# Editing a nanobody against BsaR

The target was BsaR, a bacterial type III secretion system protein.

Target sequence: MDLATLVTEGMKLIGRGDLVPEGSSLDNHSTISLSLGEQQVIHIAVVDEYPVIWTPLQTDLPALRPEVKGGLLDILTEEPAPLFYPGSPALRQTDNGAELVGCFSHNAVSGAEPFVQALDQFVRLSQQCHTLILRG

Starting nanobody (VHH) sequence: EVQLVESGGGVVQPGGSLRLSCAASGSISRNYAMAWYRQAPGKQRELVALIYRALGPNSADSVKGRFTISRVNAKDTVYLQMNSLRPEDTALYYCYMSGVPGDRFGQYWGQGTLVTVSS

Structure prediction before any mutation:
């Protein structure tokens, strides 16, 4: 099942089919952007043959206080995330700031149900990261 | 191993209410999809409502506004509040859970609880 179909069917499962842009395609050059929850936009695309999900955190990692960095590590290591290769989403620093990024595992893209389960964990981790950063 | 046991079914008049419960045995710390399905005689099993940890709840169009799913992780229990019941809601209702810790996605079903809506 291709990634665009997974996103479409997954959004229908949670009653949010309205969030999927019409005519979306997840070929090598397409990005799907979803507004899930409060101030959060999540991007999904095939990048270099890998199904990838990411969200900007609106900060720079080097600028964070050590206790905030420690809290981010705690968030990402508290639960295993086997629906993401190699077992967890990660933080990365780009020219445009910090991002939370995940690579969907084979199991995550095997059907709409495991896909939404992966998305649900990513959204929850993103919300926890945003909350920690805003307080810090 | 996860086992799901439903309760709360019964006979009710049209317009009435019931609250279904599903108790899970075993750890559900990483199970993220919980749902209720139903199957009327001679029909295929259909999704009624589902909930994830951050996403949902969502009820199927046929019951939207009348049925609400909720979960209490501390009690390993999911509920279905059923209001404004109609004769077409008569069915066997199943608790469903998907997702488990580890490297394999799992699906678990309860045995079902019968709801009969009749005069």
């Amino acid at each position: 099942m291709d990634l665009a179909t997974l996103v479409t069917e997954g959004m229908k499962l949670i009653g949010r089919g309205d969030l999927v842009p019409e005519g979306s395609s997840l070929d090598n050059h397409s990005t799907i952007s979803l507004s899930l929850g409060e101030q959060q936009v999540i991007h999904i695309a095939v990048v270099d043959e890998y199904p990838v999900i990411w969200t900007p955190l609106q900060t720079d990692l080097p600028a964070l206080r050590p206790e905030v960095k420690g809290g981010l590590l705690d968030i990402l290591t508290e639960e295993p995330a086997p629906l993401f290769y190699p077992g967890s989403p990660a933080l990365r620093q780009t020219d445009n700031g910090a991002e939370l990024v995940g690579c969907f595992s084979h199991n995550a893209v095997s059907g709409a149900e495991p896909f939404v389960q992966a998305l649900d964990q990513f959204v929850r981790l993103s919300q926890q990261c945003h909350t920690l950063i805003l307080r810090g | 191993e996860v086992q799901l046991v439903e309760s709360g079914g019964g006979v009710v008049q049209p317009g009435g209410s019931l609250r279904l419960s599903c108790a899970a045995s075993g750890s559900i710390s990483r199970n993220y999809a919980m749902a209720w399905y139903r199957q009327a005689p001679g029909k295929q099993r259909e999704l009624v409502a589902l909930i994830y940890r951050a996403l949902g709840p969502n009820s199927a169009d046929s019951v939207k506004g009348r049925f609400t799913i909720s979960r209490v992780n501390a009690k390993d229990t999911v509920y279905l509040q059923m209001n404004s019941l109609r004769p077409e809601d008569t069915a066997l209702y199943y608790c469903y859970m998907s997702g488990v810790p580890g490297d394999r996605f799992g699906q678990y079903w309860g045995q079902g609880t019968l709801v009969t809506v009749s005069s």

Residues are numbered sequentially along each chain, not by an antibody scheme. All structures and binding effects here are model predictions, and experiments might show something different.

## The site

The site was mostly helical. BsaR's Leu13, Ile14, Val116 and Leu119 offered a hydrophobic surface, alongside its polar Glu113, Gln117, Asp120 and Arg124.

The nanobody's CDR2 loop covered this surface with Leu50, Tyr52, Leu55 and Asn58, while the backbone of its residues 53 to 55 hydrogen-bonded to target Asp120. Tyr32 in CDR1 and Tyr96 in CDR3 added hydrogen bonds to target Glu79 and Glu113, respectively. This design served as the initial running best.

## Ala54 to Pro and Leu55 to Gly

Changing Ala54 to Pro and Leu55 to Gly, both in CDR2, was predicted to impair binding severely. Both original residues had made backbone hydrogen bonds to target Asp120, and the leucine had rested against target Ile14 and Leu119. The variant could not be placed reliably. Proline lacks a backbone NH and glycine has no side chain, so both kinds of contact may have suffered.

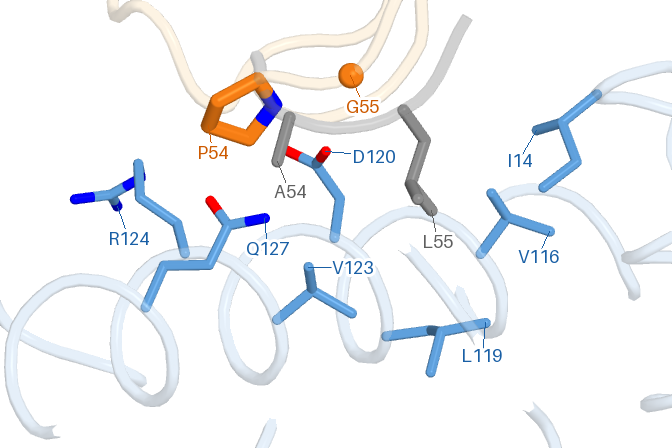
Leu55 to Gly and Ala54 to Pro, laid onto the earlier pose, with old side chains in gray, new ones in orange and target residues, including Ile14, Leu119 and Asp120, in blue. Only one of the repeated predictions is pictured each time, with dashes for its possible hydrogen bonds; the text follows the consensus of the predictions, so the two can differ.

## Asn31 to Ala and Leu55 to Glu

Asn31 to Ala in CDR1, with Leu55 to Glu, was expected to hurt greatly. Asn31 had only grazed target Gln117, which made position 55 the likelier cause. No dependable pose emerged, but glutamate there would bring a negative charge to a hydrophobic patch beside target Asp120.

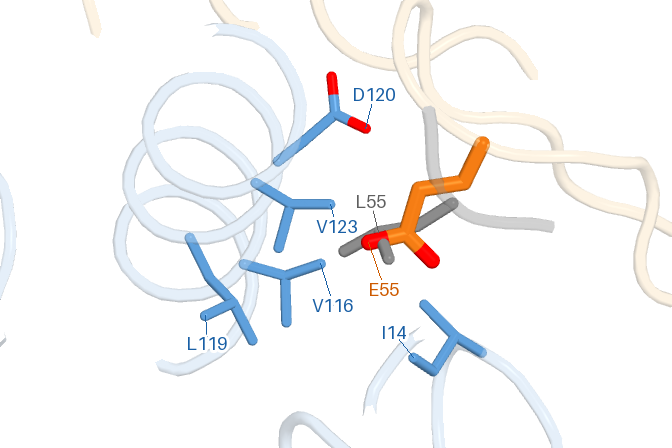
Leu55 to Glu, laid onto the earlier pose beside target Ile14, Leu119 and Asp120.

## Asn58 to Gln and Val100 to Leu

Asn58 to Gln in CDR2 and Val100 to Leu in CDR3 were together predicted to be deleterious. Asn58 had hydrogen-bonded to the backbone of target Leu13, while Val100 had brushed target Gln117. Glutamine's extra carbon may have pushed the amide out of position, although the variant's pose was too uncertain to tell.

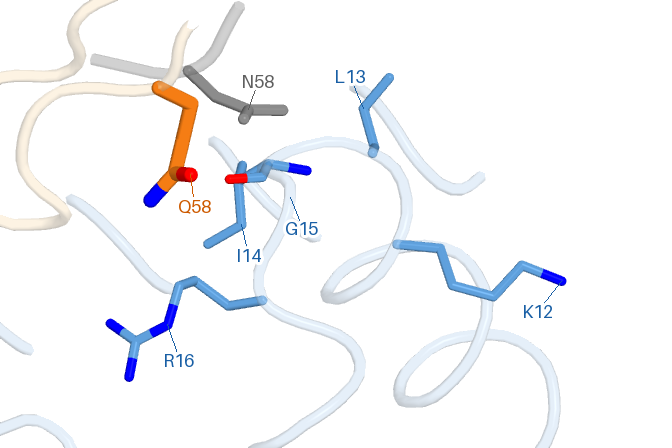
Asn58 to Gln near target Leu13, Ile14 and Gly15.

## Tyr52 to Gly and Asn58 to Ile

Two CDR2 edits, Tyr52 to Gly and Asn58 to Ile, were predicted to impair binding sharply. Tyr52 had lain against target Ile14, Val116, Gln117 and Asp120. Glycine would leave that space empty, and isoleucine's side chain cannot hydrogen-bond as asparagine's does. Either loss could explain why no convincing complex formed.

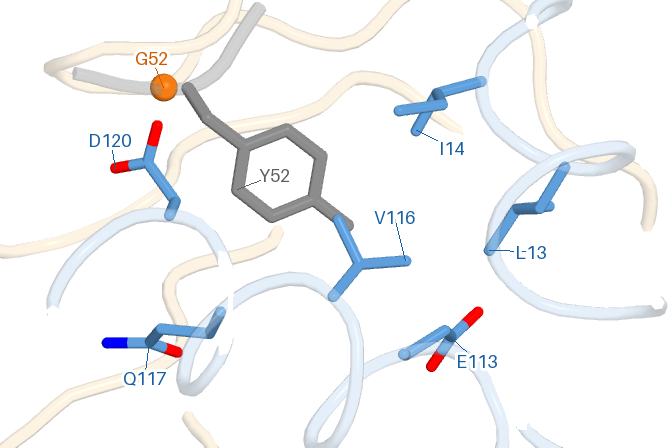
Tyr52 to Gly among target Ile14, Val116, Gln117 and Asp120.

## Asn58 to Ile and Ser98 to Tyr

Pairing Asn58 to Ile with Ser98 to Tyr in CDR3 was expected to hurt badly. The small Ser98 had sat just within reach of target Glu113 and Gln117. A tyrosine might crowd them, compounding the loss of the amide at binder position 58, but there was no reliable pose to check.

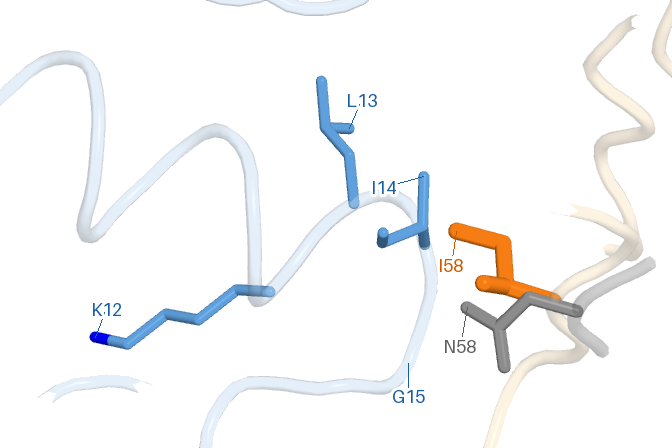
Asn58 to Ile, laid onto the earlier pose near target Leu13, Ile14 and Gly15.

## Tyr52 to Arg and Phe105 to Asp

The variant with Tyr52 to Arg and Phe105 to Asp was predicted to be strongly deleterious. Phe105, in CDR3, had leaned on target Glu113 and Pro114. The new arrangement was uncertain, but arginine would probably fit the tyrosine's partly hydrophobic seat poorly, and aspartate could repel target Glu113.

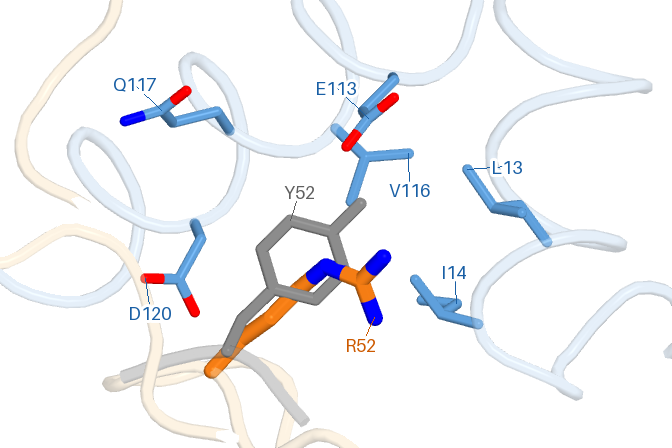
Tyr52 to Arg beside target Ile14, Val116 and Asp120.

## Ser29 to Asn and Leu50 to Tyr

Ser29 to Asn in CDR1, plus Leu50 to Tyr in CDR2, was predicted to impair binding greatly. Ser29 had made no lasting contact, whereas Leu50 had nestled against target Leu13. Tyrosine may have been too bulky there, though the variant yielded no trustworthy pose. The starting design remained the running best.

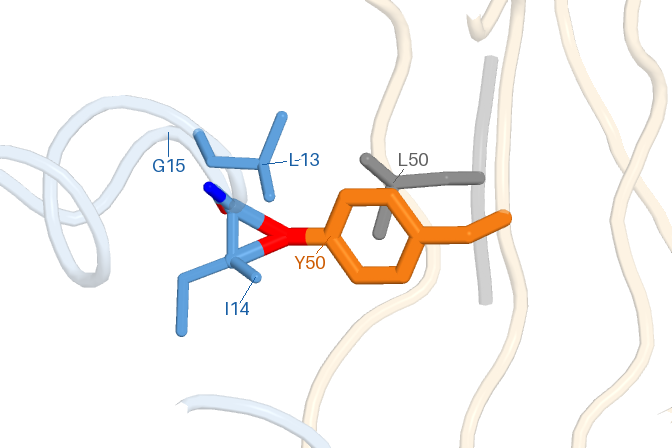
Leu50 to Tyr next to target Leu13, Ile14 and Gly15.

## Tyr52 to Phe and Phe105 to Tyr

Tyr52 to Phe and Phe105 to Tyr were expected to help, and this variant became the running best. Phe52 kept the tyrosine's contacts and also reached target Leu13 and Glu113, while Tyr105 held no stable contact in this model. Binder Asn58 gained a hydrogen bond to the backbone of target Lys12, and binder Ser98 gained a backbone hydrogen bond to target Gln117. Shedding the hydroxyl may have let ring 52 settle better on the hydrophobic surface, but neither edit was tested alone.

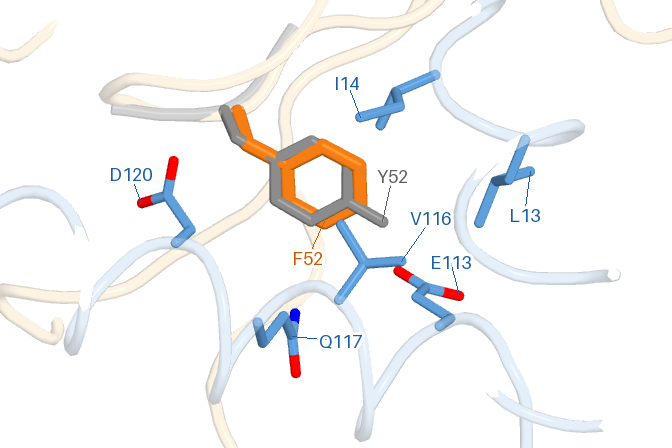
Tyr52 to Phe among target Leu13, Ile14, Val116 and Gln117.

## Asn58 to Thr and Tyr96 to Asp

Combining Asn58 to Thr with Tyr96 to Asp was predicted to be highly deleterious. In the running best, Asn58 had bonded to the backbone of target Lys12 and Leu13, and Tyr96 had lightly touched target Glu113. Threonine may have been too short, and aspartate may have repelled the glutamate. The variant's placement was unresolved.

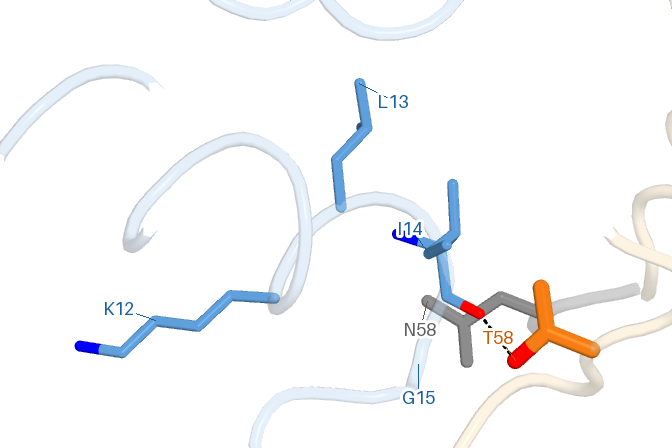
Asn58 to Thr beside target Lys12, Leu13 and Ile14.

## Arg104 to Glu and Gln107 to Arg

In CDR3, Arg104 to Glu and Gln107 to Arg were predicted to improve binding, and both were carried forward. Position 104 had no persistent target contact before or after, and Arg107 only just reached target Glu113. A positive charge near that acid might help, but these contacts did not really explain the gain.

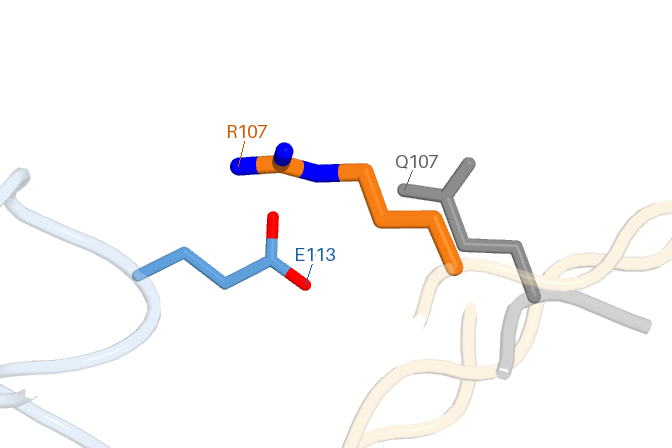
The binder's Gln107 to Arg with target Glu113.

## Ala33 to Lys and Val100 to Ala

Ala33 to Lys in CDR1, together with Val100 to Ala, was expected to hurt severely. Lys33 formed a salt bridge with target Glu113, which alanine had scarcely reached. However, Ala100 lost the packing that valine had by then made against target Pro82 and Leu83. The pose also shifted, and binder Asn31 lost hydrogen bonds to target Gln121 and Arg124. Accommodating the long lysine may have cost more than its salt bridge returned.

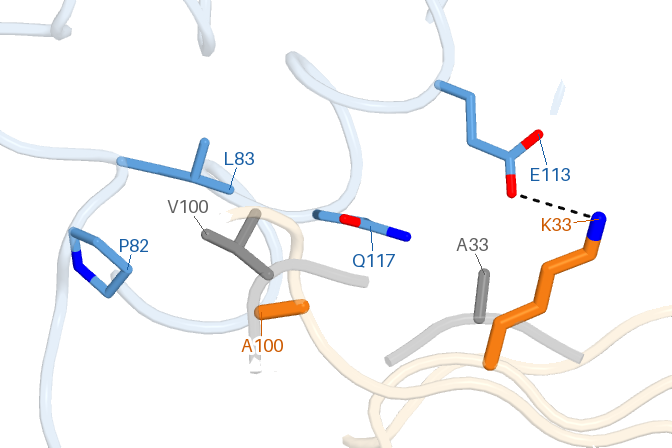
Val100 to Ala and Ala33 to Lys with target Pro82, Leu83 and Glu113.

## Ala33 to Met and Pro101 to Asn

Ala33 to Met and Pro101 to Asn were predicted to be beneficial, and both joined the running best. Met33 lay against target Glu113, while CDR3 position 101 still made no steady contact. Binder Asn31 gained packing against target Gln117, though binder Arg30 lost a salt bridge to target Glu79. Flexible, uncharged methionine may have filled spare room without the disruption seen in the lysine variant. Removing proline could also have relaxed CDR3.

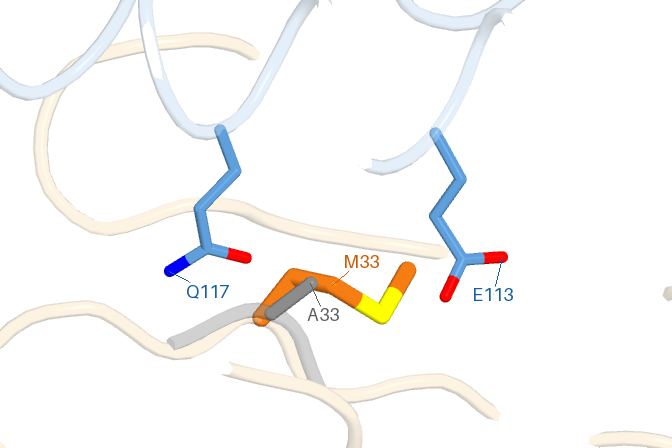
Ala33 to Met near target Glu113 and Gln117.

## Asn31 to Asp and Val100 to Ala

Asn31 to Asp with Val100 to Ala was predicted to be neutral, so neither was kept. Asp31 traded a hydrogen bond to target Gln121 for a salt bridge with target Arg124, but sat near the like charge of target Asp120. Ala100 kept contact with target Leu83 and lost Pro82. Gains and losses may have cancelled. Since Ala100 was tolerated here, Lys33 looked the likelier cause of the earlier setback.

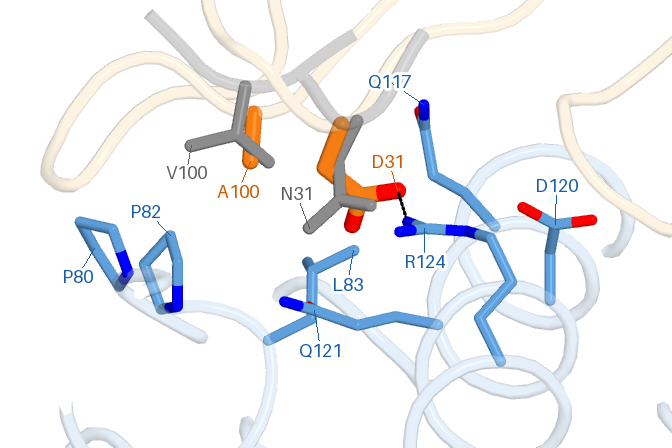
Asn31 to Asp and Val100 to Ala with target Pro82, Leu83, Asp120 and Arg124.

## Phe52 to Ile and Asn58 to Thr

Changing Phe52 to Ile and Asn58 to Thr was predicted to impair binding. Ile52 no longer reached target Leu13 or Ile14, and Thr58 kept its packing but lost the hydrogen bond to target Leu13's backbone. Contacts gained elsewhere, including a salt bridge from binder Arg53 to target Glu79, apparently did not compensate.

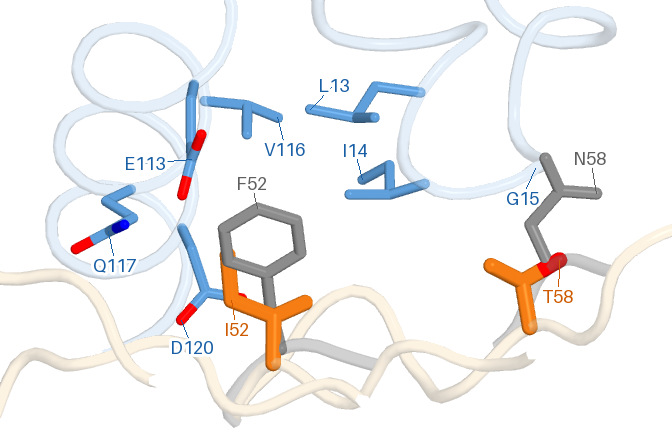
Phe52 to Ile and Asn58 to Thr beside target Leu13, Ile14 and Val116.

## Tyr32 to Asn and Arg53 to His

Tyr32 to Asn in CDR1 and Arg53 to His in CDR2 were expected to make little difference, and the running best stood. Position 32 only skimmed target Gln117 either way. His53 preserved the backbone hydrogen bond to target Asp120 while giving up both packing and charge repulsion with target Arg124, possibly an even trade.

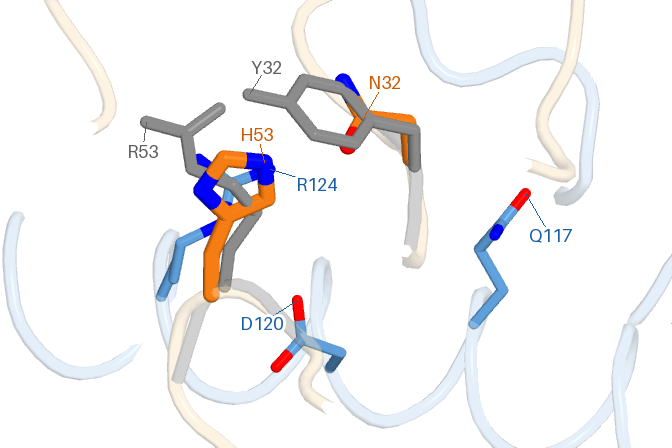
Arg53 to His and Tyr32 to Asn with target Gln117, Asp120 and Arg124.

## Asn31 to Asp and Gly99 to Gln

The pair Asn31 to Asp and Gly99 to Gln was predicted to be neutral and was not retained. Asp31 again exchanged its hydrogen bond to target Gln121 for a salt bridge with target Arg124, perhaps of similar worth. In CDR3, Gln99 had no more contact with target Gln117 than the glycine had.

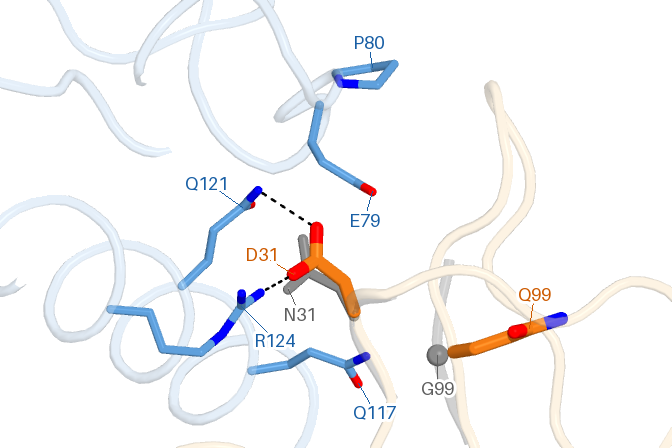
Asn31 to Asp and Gly99 to Gln near target Gln117, Gln121 and Arg124.

## The resulting design

The best design overall carried Ala33 to Met, Tyr52 to Phe, Pro101 to Asn, Arg104 to Glu, Phe105 to Tyr and Gln107 to Arg. Together, these were predicted to improve binding greatly over the start, with a confidently modelled interface.

Final sequence: EVQLVESGGGVVQPGGSLRLSCAASGSISRNYMMAWYRQAPGKQRELVALIFRALGPNSADSVKGRFTISRVNAKDTVYLQMNSLRPEDTALYYCYMSGVNGDEYGRYWGQGTLVTVSS

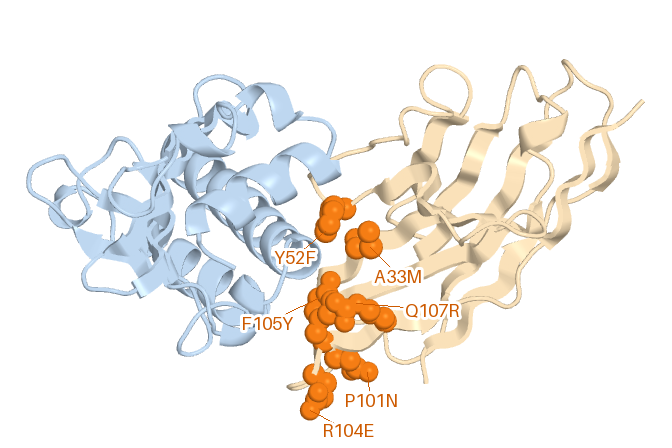
The whole final complex, with the target in pale blue, the binder in pale orange and side chains that differ from the start as orange spheres.

## What BsaR wants from a binder

The predictions favored a CDR2 closely fitted to the target's hydrophobic patch: phenylalanine at 52, leucines at 50 and 55, and asparagine at 58 to bond with the backbone of target Leu13. They also favored keeping the backbone of binder residues 53 to 55 free to hydrogen-bond to target Asp120.

Around that core, the favored design surrounded target Glu113 with packing from Met33 and hydrogen bonds from Tyr96, Ser98 and, in the final model, Tyr105. Its Asn31 engaged target Gln117 and Gln121, and its Val100 covered target Pro82 and Leu83. Binder positions 31, 32, 53 and 99 tolerated some polar substitutions.

The predictions disfavored variants with glycine or a charge at 52 or 55, proline at 54, tyrosine at 50 or 98, aspartate at 96 or 105, lysine at 33, or any tested replacement of Asn58. Because every variant carried two edits, these preferences for single positions remain inferences.